Scientist: The target is a response regulator receiver domain-containing protein from Ohtaekwangia: MTKKIMVVEDTPDLLQHVTDFLTMEGYDVEPCANGHEAYKRLVYSIPDLIITDLLMPKLDGFALIEKIAQDKMMRNIPIAIFSAKPPHENEARALSLNVKAFIKKPCSLDDLHEVIKSILDK

The starting nanobody, numbered sequentially along its chain, is: QVQLVESGGGVVQTGDSLMLSCTVSGHTFGDYAVGWFRQTPRKQREFVAAIRLLDGSTIYGNSVKGRFTVSRDNAKNMVYLRMNSLKPEDTAVYFCAVSKLGIMAVDLQDLYNYWGQGTQVTVSS

Structure prediction before any mutation:
């Protein structure tokens, strides 16, 4: 079965670049520009993995993760955080969900793919 | 190439503090992360904490939040785990491990390329 990956990223060029790369690698990619859009889509479709930034307009990545944790249908979705900023006092919030990795930007697409494979192929 | 040696384990009482050390030798330049894990005979290996060596970023497991602190001394090639307010539930063999590429993986143990042999911590009531 084709794995579905939701990518939540508010930088349009990066979102497109990651989406194109992962699509070429054979994934079904659902790009979202912010946490609000991501949460709305999660009501209708549960991905195999969510890759999300932390600092986003409307609904930031921590708020998205917390909303996912509160929903029985969503709380087991694996999450990888892909962010330019290190976790601070919110690190316990991130680890109260099914967060598998923190990946600091910049990161090559090949390295991102290694993390994705580690989550999805196991 | 990278070698890890844990030290500082021992037997302590509930409420005590203990500091573990991980000596990281070999090719450690670049963007690496060091993770601490612990293992009891009856449970899967549990993530404790991680630190990214380049910038000092840290992540902590939920069971140790607020009680444990991970830190680094790059000049000495050392990573430390300070454990405060120890509980019998903290009894385990503690391992340090290195993840290349600065990835602080929580439960993706295959992303940690090098592992130490472990040091025993026993917390008596």
């Amino acid at each position: 079965m084709t794995k579905k990956i939701m990518v939540v990223e508010d930088t349009p060029d990066l979102l497109q670049h990651v989406t194109d790369f992962l699509t070429m690698e054979g994934y079904d990619v659902e790009p979202c520009a912010n946490g609000h859009e991501a949460y709305k889509r999660l009501v209708y479709s549960i991905p195999d993995l969510i890759i999300t930034d932390l600092l986003m307009p409307k609904l930031d990545g921590f708020a998205l993760i917390e909303k996912i944790a509160q929903d029985k249908m969503m709380r087991n979705i694996p999450i990888a955080i892909f962010s330019a900023k290190p976790p601070h006092e919110n690190e316990a919030r991130a680890l109260s969900l099914n967060v598998k990795a923190f990946i600091k930007k910049p990161c090559s697409l090949d390295d991102l793919h290694e993390v994705i494979k580690s989550i999805l192929d196991k | 190439q990278v070698q890890l040696v844990e030290s500082g384990g021992g037997v302590v009482q509930t409420g005590d503090s203990l500091m573990l050390s991980c000596t990281v030798s070999g090719h450690t330049f670049g963007d690496y992360a060091v993770g601490w894990f612990r293992q009891t005979p009856r449970k899967q290996r549990e993530f404790v904490a991680a630190i990214r060596l380049l910038d000092g970023s840290t992540i902590y497991g939920n069971s140790v939040k607020g009680r444990f602190t991970v830190s680094r001394d790059n000049a000495k090639n050392m990573v430390y785990l300070r454990m405060n307010s120890l509980k019998p539930e903290d009894t385990a063999v503690y391992f340090c491990a290195v993840s290349k590429l600065g990835i602080m993986a929580v439960d993706l143990q295959d992303l940690y390329n090098y592992w130490g042999q472990g040091t025993q911590v026993t917390v008596s009531s």

Colleague: All the structures and binding changes we discuss are computed predictions, not experimental observations.

Scientist: The first design makes Ile59→Phe and Val106→Gln in the binder. Ile59 in CDR2 rests against target Phe102, while Val106 in CDR3 lies against target Lys100, their backbones hydrogen-bonded. What happens?

Colleague: Predicted affinity is essentially unchanged, so the starting nanobody remains the reference. The new complex is too uncertain to show what either replacement touches.

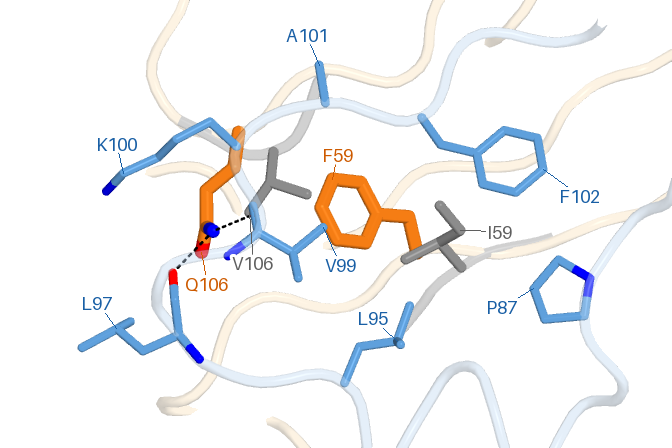
Val106→Gln and Ile59→Phe near target Lys100 and Phe102, with old side chains gray, new ones orange and target residues blue. Dashes in these pictures mark polar contacts in a single prediction; the text counts only contacts that most of the models share.

Scientist: What about Val106→Pro with Leu101→Asp, which replaces a CDR3 leucine lying against target Asp111?

Colleague: The predicted effect is negative, with no reliable placement of the binder. Aspartate may repel target Asp111, and proline, lacking an amide hydrogen, could disturb the backbone pairing with target Lys100.

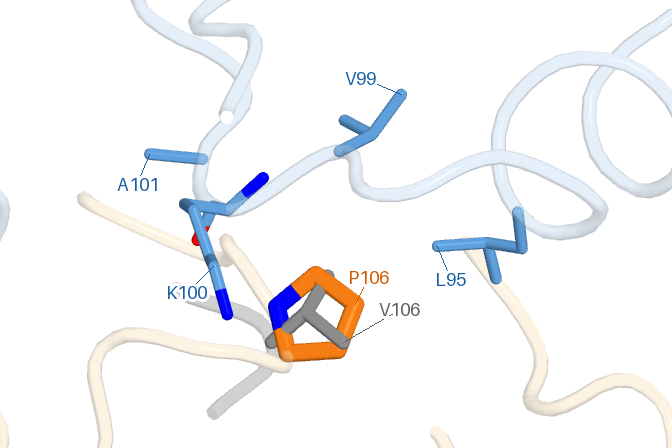
Val106→Pro, overlaid on the reference pose, beside target Lys100 and Ala101.

Scientist: In CDR3, Met104 contacts target Phe102 and shares a backbone hydrogen bond with it, while Ala105 grazes target Lys100 and Ala101. How do Met104→Phe and Ala105→Val fare?

Colleague: Predicted affinity is lower. The geometry is uncertain, but added bulk may crowd a stretch where the two backbones come close.

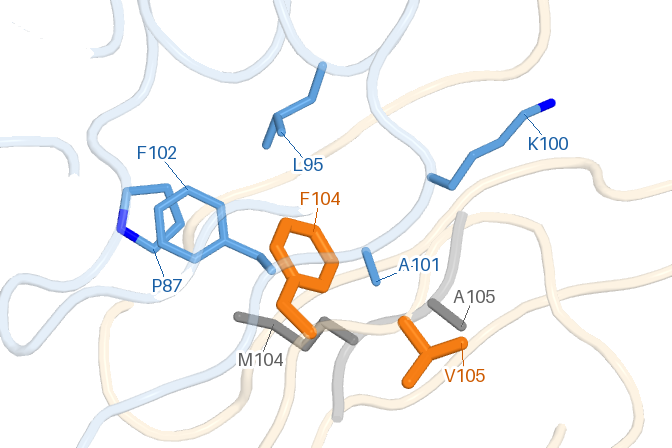
Met104→Phe and Ala105→Val near target Lys100, Ala101 and Phe102.

Scientist: And Thr58→Gly with Leu108→Tyr? Thr58 in CDR2 just brushes target Pro87, and Leu108 in CDR3 nestles among target Lys100, Ser118 and Ile119.

Colleague: That pair has a negative predicted effect. Without a dependable structure, I can only suggest that glycine loosens CDR2 or that tyrosine fits poorly in the leucine's space.

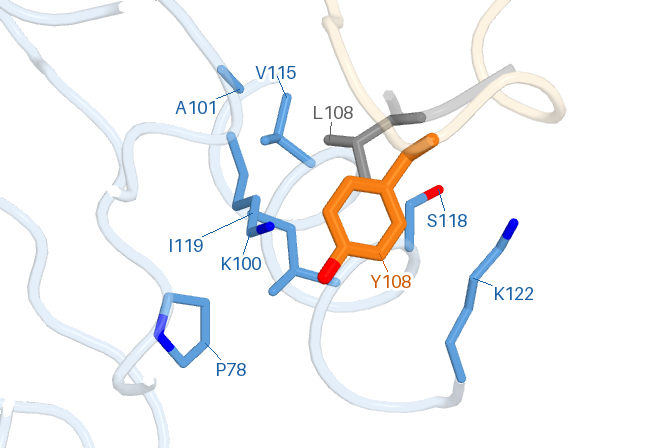
Leu108→Tyr among target Lys100, Ser118 and Ile119.

Scientist: Arg52 in CDR2 lies against target Lys104 despite their like charges, and Leu111 in CDR3 covers target Val115 and Ser118. What do Arg52→Gly and Leu111→Gly do?

Colleague: They lower predicted affinity, and the binding arrangement is unclear. Losing both side chains probably costs more than any relief from repulsion returns.

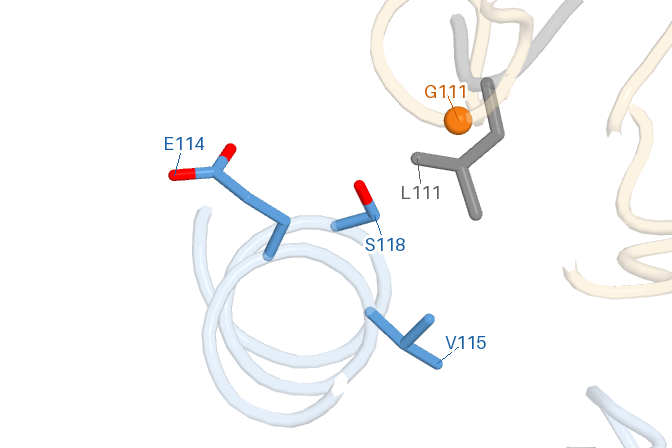
Leu111→Gly opposite target Glu114, Val115 and Ser118.

Scientist: Suppose the mutations are Thr58→Pro and Ile59→Met, where threonine skims target Pro87 and isoleucine meets target Phe102.

Colleague: Predicted affinity is much higher, and this design becomes the reference. Pro58 sits against target Glu89 and Ala92, and Met59 against target Ala101 and Phe102. The binder's framework Tyr60 also gains contact with that same glutamate and alanine, hydrogen-bonding to the glutamate. Proline's rigid ring may hold this segment against the target helix, though methionine could contribute too.

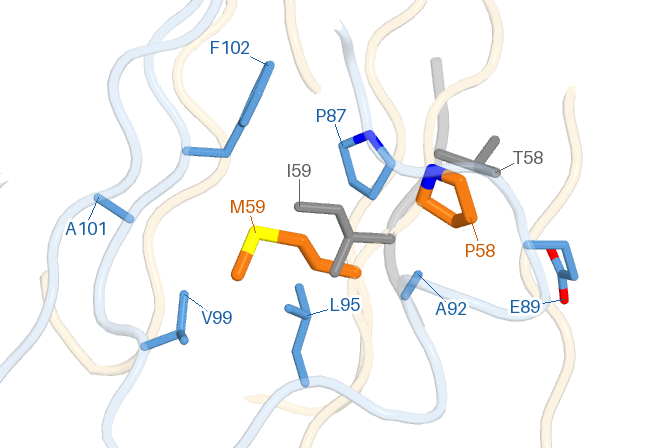
Thr58→Pro and Ile59→Met beside target Glu89, Ala92, Ala101 and Phe102.

Scientist: In this reference, CDR2's Asp55 lightly touches target Pro86 and Lys104, and binder Leu101 still meets target Asp111. What follows from Asp55→Tyr and Leu101→Lys?

Colleague: The predicted effect is negative. Tyr55 reaches target Pro86 and His88, but Lys101 finds no lasting partner. The binder shifts, gaining a backbone hydrogen bond between its Gly102 and target Lys104, while its Arg52 leaves that lysine and its Pro58 leaves target Glu89. The lost packing may outweigh the gains.

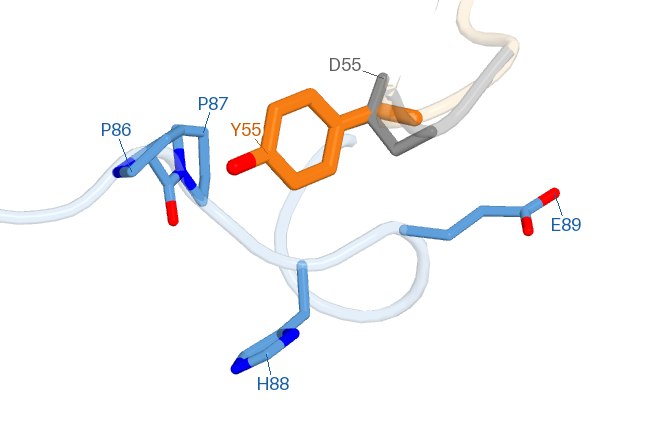
Asp55→Tyr near target Pro86 and His88, with the old binder overlaid on the new pose.

Scientist: How about Gly102→Leu and Ile103→Leu in CDR3? The glycine hardly contacts target Phe102, and the isoleucine leans on the target's own Ile103 and Val115.

Colleague: Predicted affinity is far lower, and no trustworthy arrangement emerges. The loop may need glycine's backbone freedom, isoleucine's shape, or both.

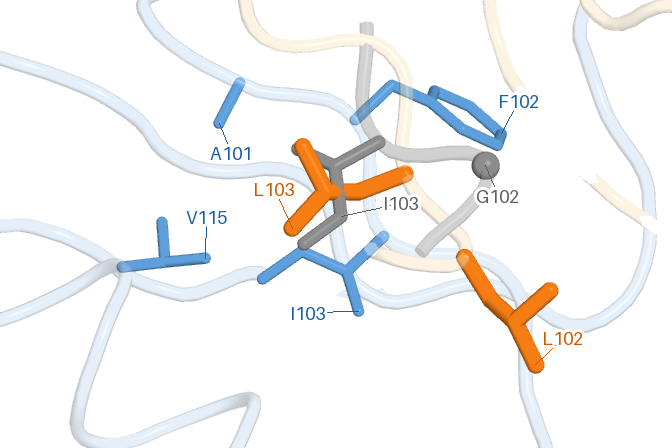
Gly102→Leu and Ile103→Leu facing target Phe102, Ile103 and Val115.

Scientist: Take Leu101→Phe with Met104→Phe, changing the binder residues that meet target Asp111 and Phe102, respectively.

Colleague: Here the predicted effect is strongly negative. The structure is unsettled, but both designs with phenylalanine at binder position 104 lose ground, which is consistent with crowding, although neither isolates it.

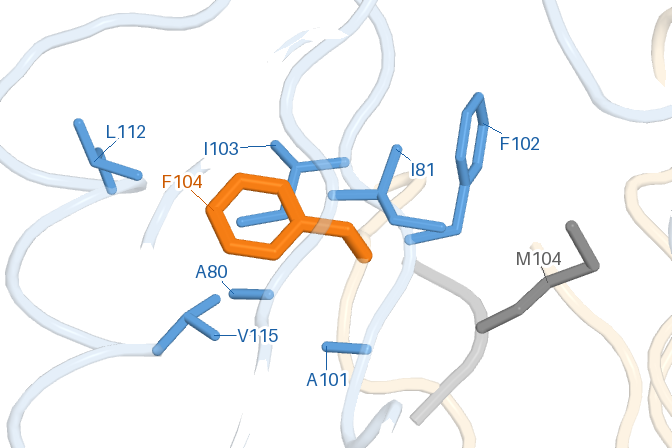
Met104→Phe, overlaid on the reference pose, near target Phe102 and Ile103.

Scientist: Gly30 in CDR1 has no stable target contact, while binder Pro58 rests on target Glu89 and Ala92. What comes of Gly30→Ser and Pro58→Ala?

Colleague: Lower predicted affinity. Ser30 has no stable contact either, and Ala58 only grazes target Ala92. Binder Tyr60 loses its hydrogen bond to target Glu89 and its contact with target Ala92, and binder Lys65 loses a hydrogen bond to the backbone of target Leu95. This supports the idea that proline organizes its neighbors.

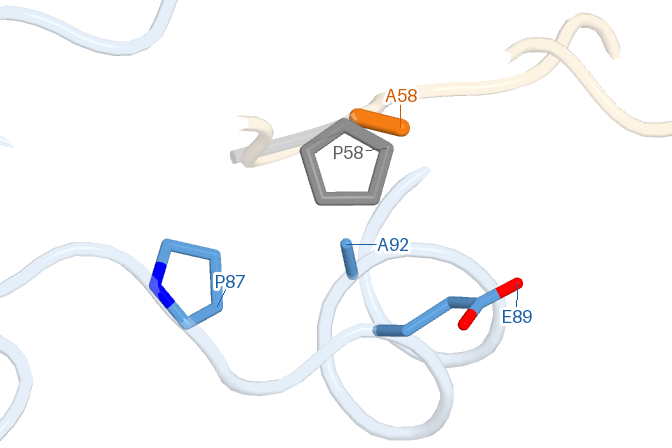
Pro58→Ala beside target Pro87, Glu89 and Ala92.

Scientist: And Ser99→Asn with Met104→Leu? In CDR3, the serine has no persistent target partner, and the methionine pairs with target Phe102.

Colleague: The predicted effect is positive, so both mutations enter the reference. Leu104 keeps the packing and backbone hydrogen bond with target Phe102, while Asn99 gains no partner. The contacts don't explain the improvement, though leucine might fill the site with less flexibility than methionine and less bulk than phenylalanine.

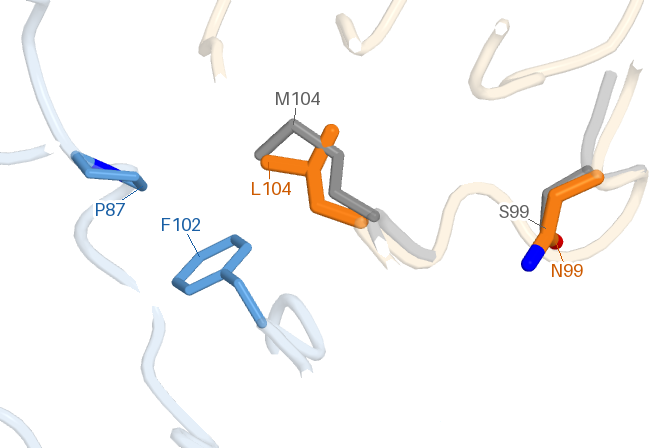
Met104→Leu and Ser99→Asn, shown with target Pro87 and Phe102.

Scientist: What of Leu101→Ala and Asn113→Asp, also in CDR3? The leucine lies against target Asp111, and the asparagine makes no sustained contact.

Colleague: Predicted affinity is higher, making this the reference. Ala101 scarcely reaches target Asp111, Asp113 remains unengaged, and binder Asp55 loses its packing against target Pro86. No new contact accounts for the gain. Perhaps a small side chain suits the acidic target residue's surroundings, or the added charge acts indirectly.

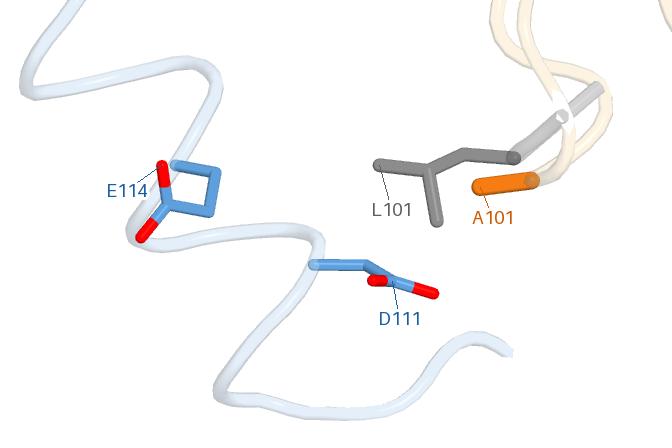
Leu101→Ala near target Asp111 and Glu114.

Scientist: Ser57 in CDR2 touches target Pro86, and binder Leu111 now spans target Glu114, Val115 and Ser118. How does Ser57→Ala with Leu111→Arg compare?

Colleague: Its predicted effect is negative. Both replacements keep those contacts, Arg111 adds a salt bridge to target Glu114 and a hydrogen bond to target Ser118, and binder Asp55 regains target Pro86. Contacts alone don't explain the loss, but polar bonds compete with water and may not make up for leucine's hydrophobic fit.

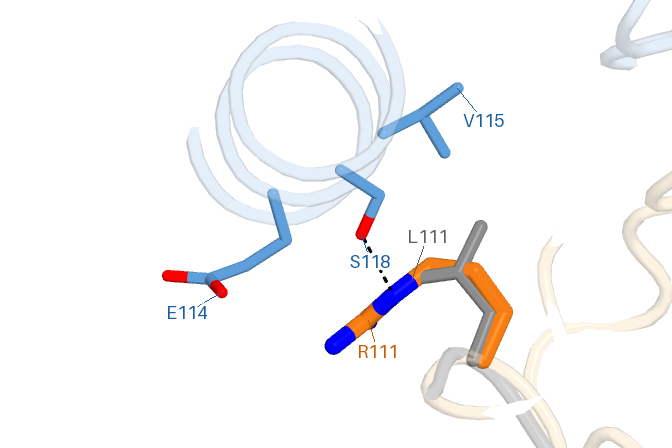
Leu111→Arg against target Glu114, Val115 and Ser118.

Scientist: Consider Arg52→Tyr and Leu108→Phe. The arginine contacts target Phe102 and Lys104, and the leucine contacts target Lys100, Ser118 and Ile119.

Colleague: Predicted affinity comes out much lower. Tyr52 retains only target Lys104, while Phe108 adds target Lys122 and binder Met59 picks up target Phe102. Binder Ile103 separates from target Ile103, and binder Asp110 loses its hydrogen bond to target Ser118. The ring at 108 may displace neighboring parts of CDR3, though losing the arginine could also matter.

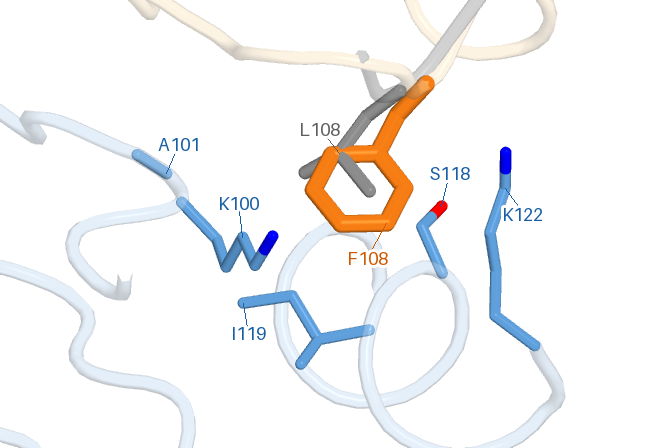
Leu108→Phe among target Lys100, Ser118, Ile119 and Lys122.

Scientist: What if Leu108→Phe, at that same site, comes with Ala101→Val, where alanine just brushes target Asp111?

Colleague: The predicted effect is again strongly negative, this time without a credible pose. Every design with a ring at binder position 108 fares worse, suggesting limited room, though each carries another mutation.

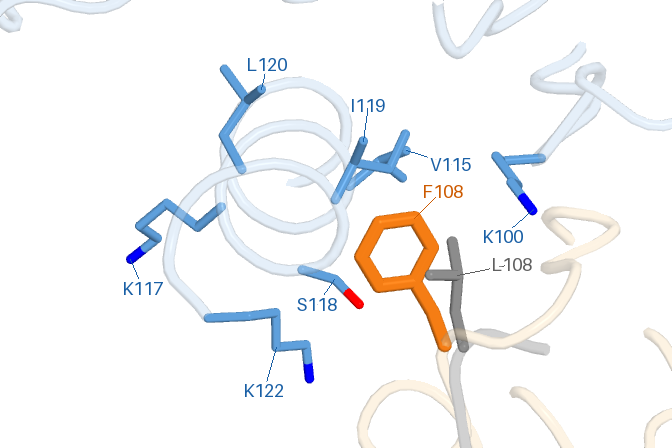
Leu108→Phe, overlaid on the reference pose, near target Lys100, Ser118 and Ile119.

Scientist: And Val106→Leu with Leu111→Tyr? The valine pairs with target Lys100, and the leucine covers target Glu114, Val115 and Ser118.

Colleague: Together they give far lower predicted affinity. The binder cannot be placed reliably, but larger side chains may keep CDR3 from seating closely.

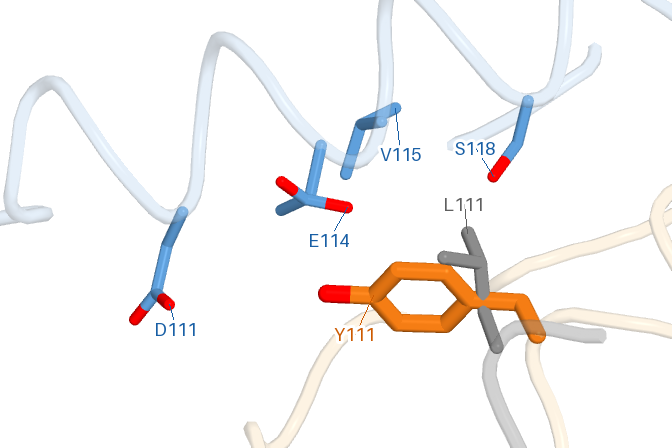
Leu111→Tyr beside target Glu114, Val115 and Ser118.

Scientist: Which design is best overall?

Colleague: The one carrying Thr58→Pro, Ile59→Met, Ser99→Asn, Leu101→Ala, Met104→Leu and Asn113→Asp. Its predicted affinity is much higher than the starting nanobody's, and its interface is modelled with confidence. Its sequence is: QVQLVESGGGVVQTGDSLMLSCTVSGHTFGDYAVGWFRQTPRKQREFVAAIRLLDGSPMYGNSVKGRFTVSRDNAKNMVYLRMNSLKPEDTAVYFCAVNKAGILAVDLQDLYDYWGQGTQVTVSS

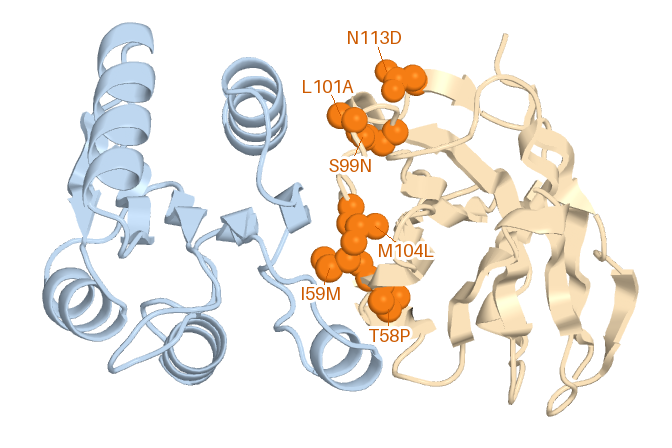
The whole final complex, with the target pale blue, the binder pale orange and side chains that differ from the start as orange spheres.

Scientist: So what does this target want from a binder?

Colleague: The predictions favor a CDR3 that combines backbone pairing with medium-sized aliphatic side chains. Binder Leu104 and Val106 hydrogen-bond to the backbones of target Phe102 and Lys100. Binder Ile103, Leu108 and Leu111 cover the target helix bearing Val115, Ser118 and Ile119, while binder Asp110 adds a hydrogen bond to target Ser118 and a salt bridge to target Lys122.

Around CDR2, they favor rigid Pro58 alongside Met59, which now touches target Leu95, with binder Tyr60 hydrogen-bonding to target Glu89 and Arg93. Binder Arg52 lies against target Phe102 and Lys104, and binder Asp55 forms a salt bridge with that lysine. Small alanine appears sufficient at binder position 101.

Because the mutations come in pairs, individual preferences remain inferences. Still, the predictions argue against aromatic rings at binder positions 104, 108 and 111, against proline at 106, and against trading a well-fitting leucine at 111 for extra polar contacts.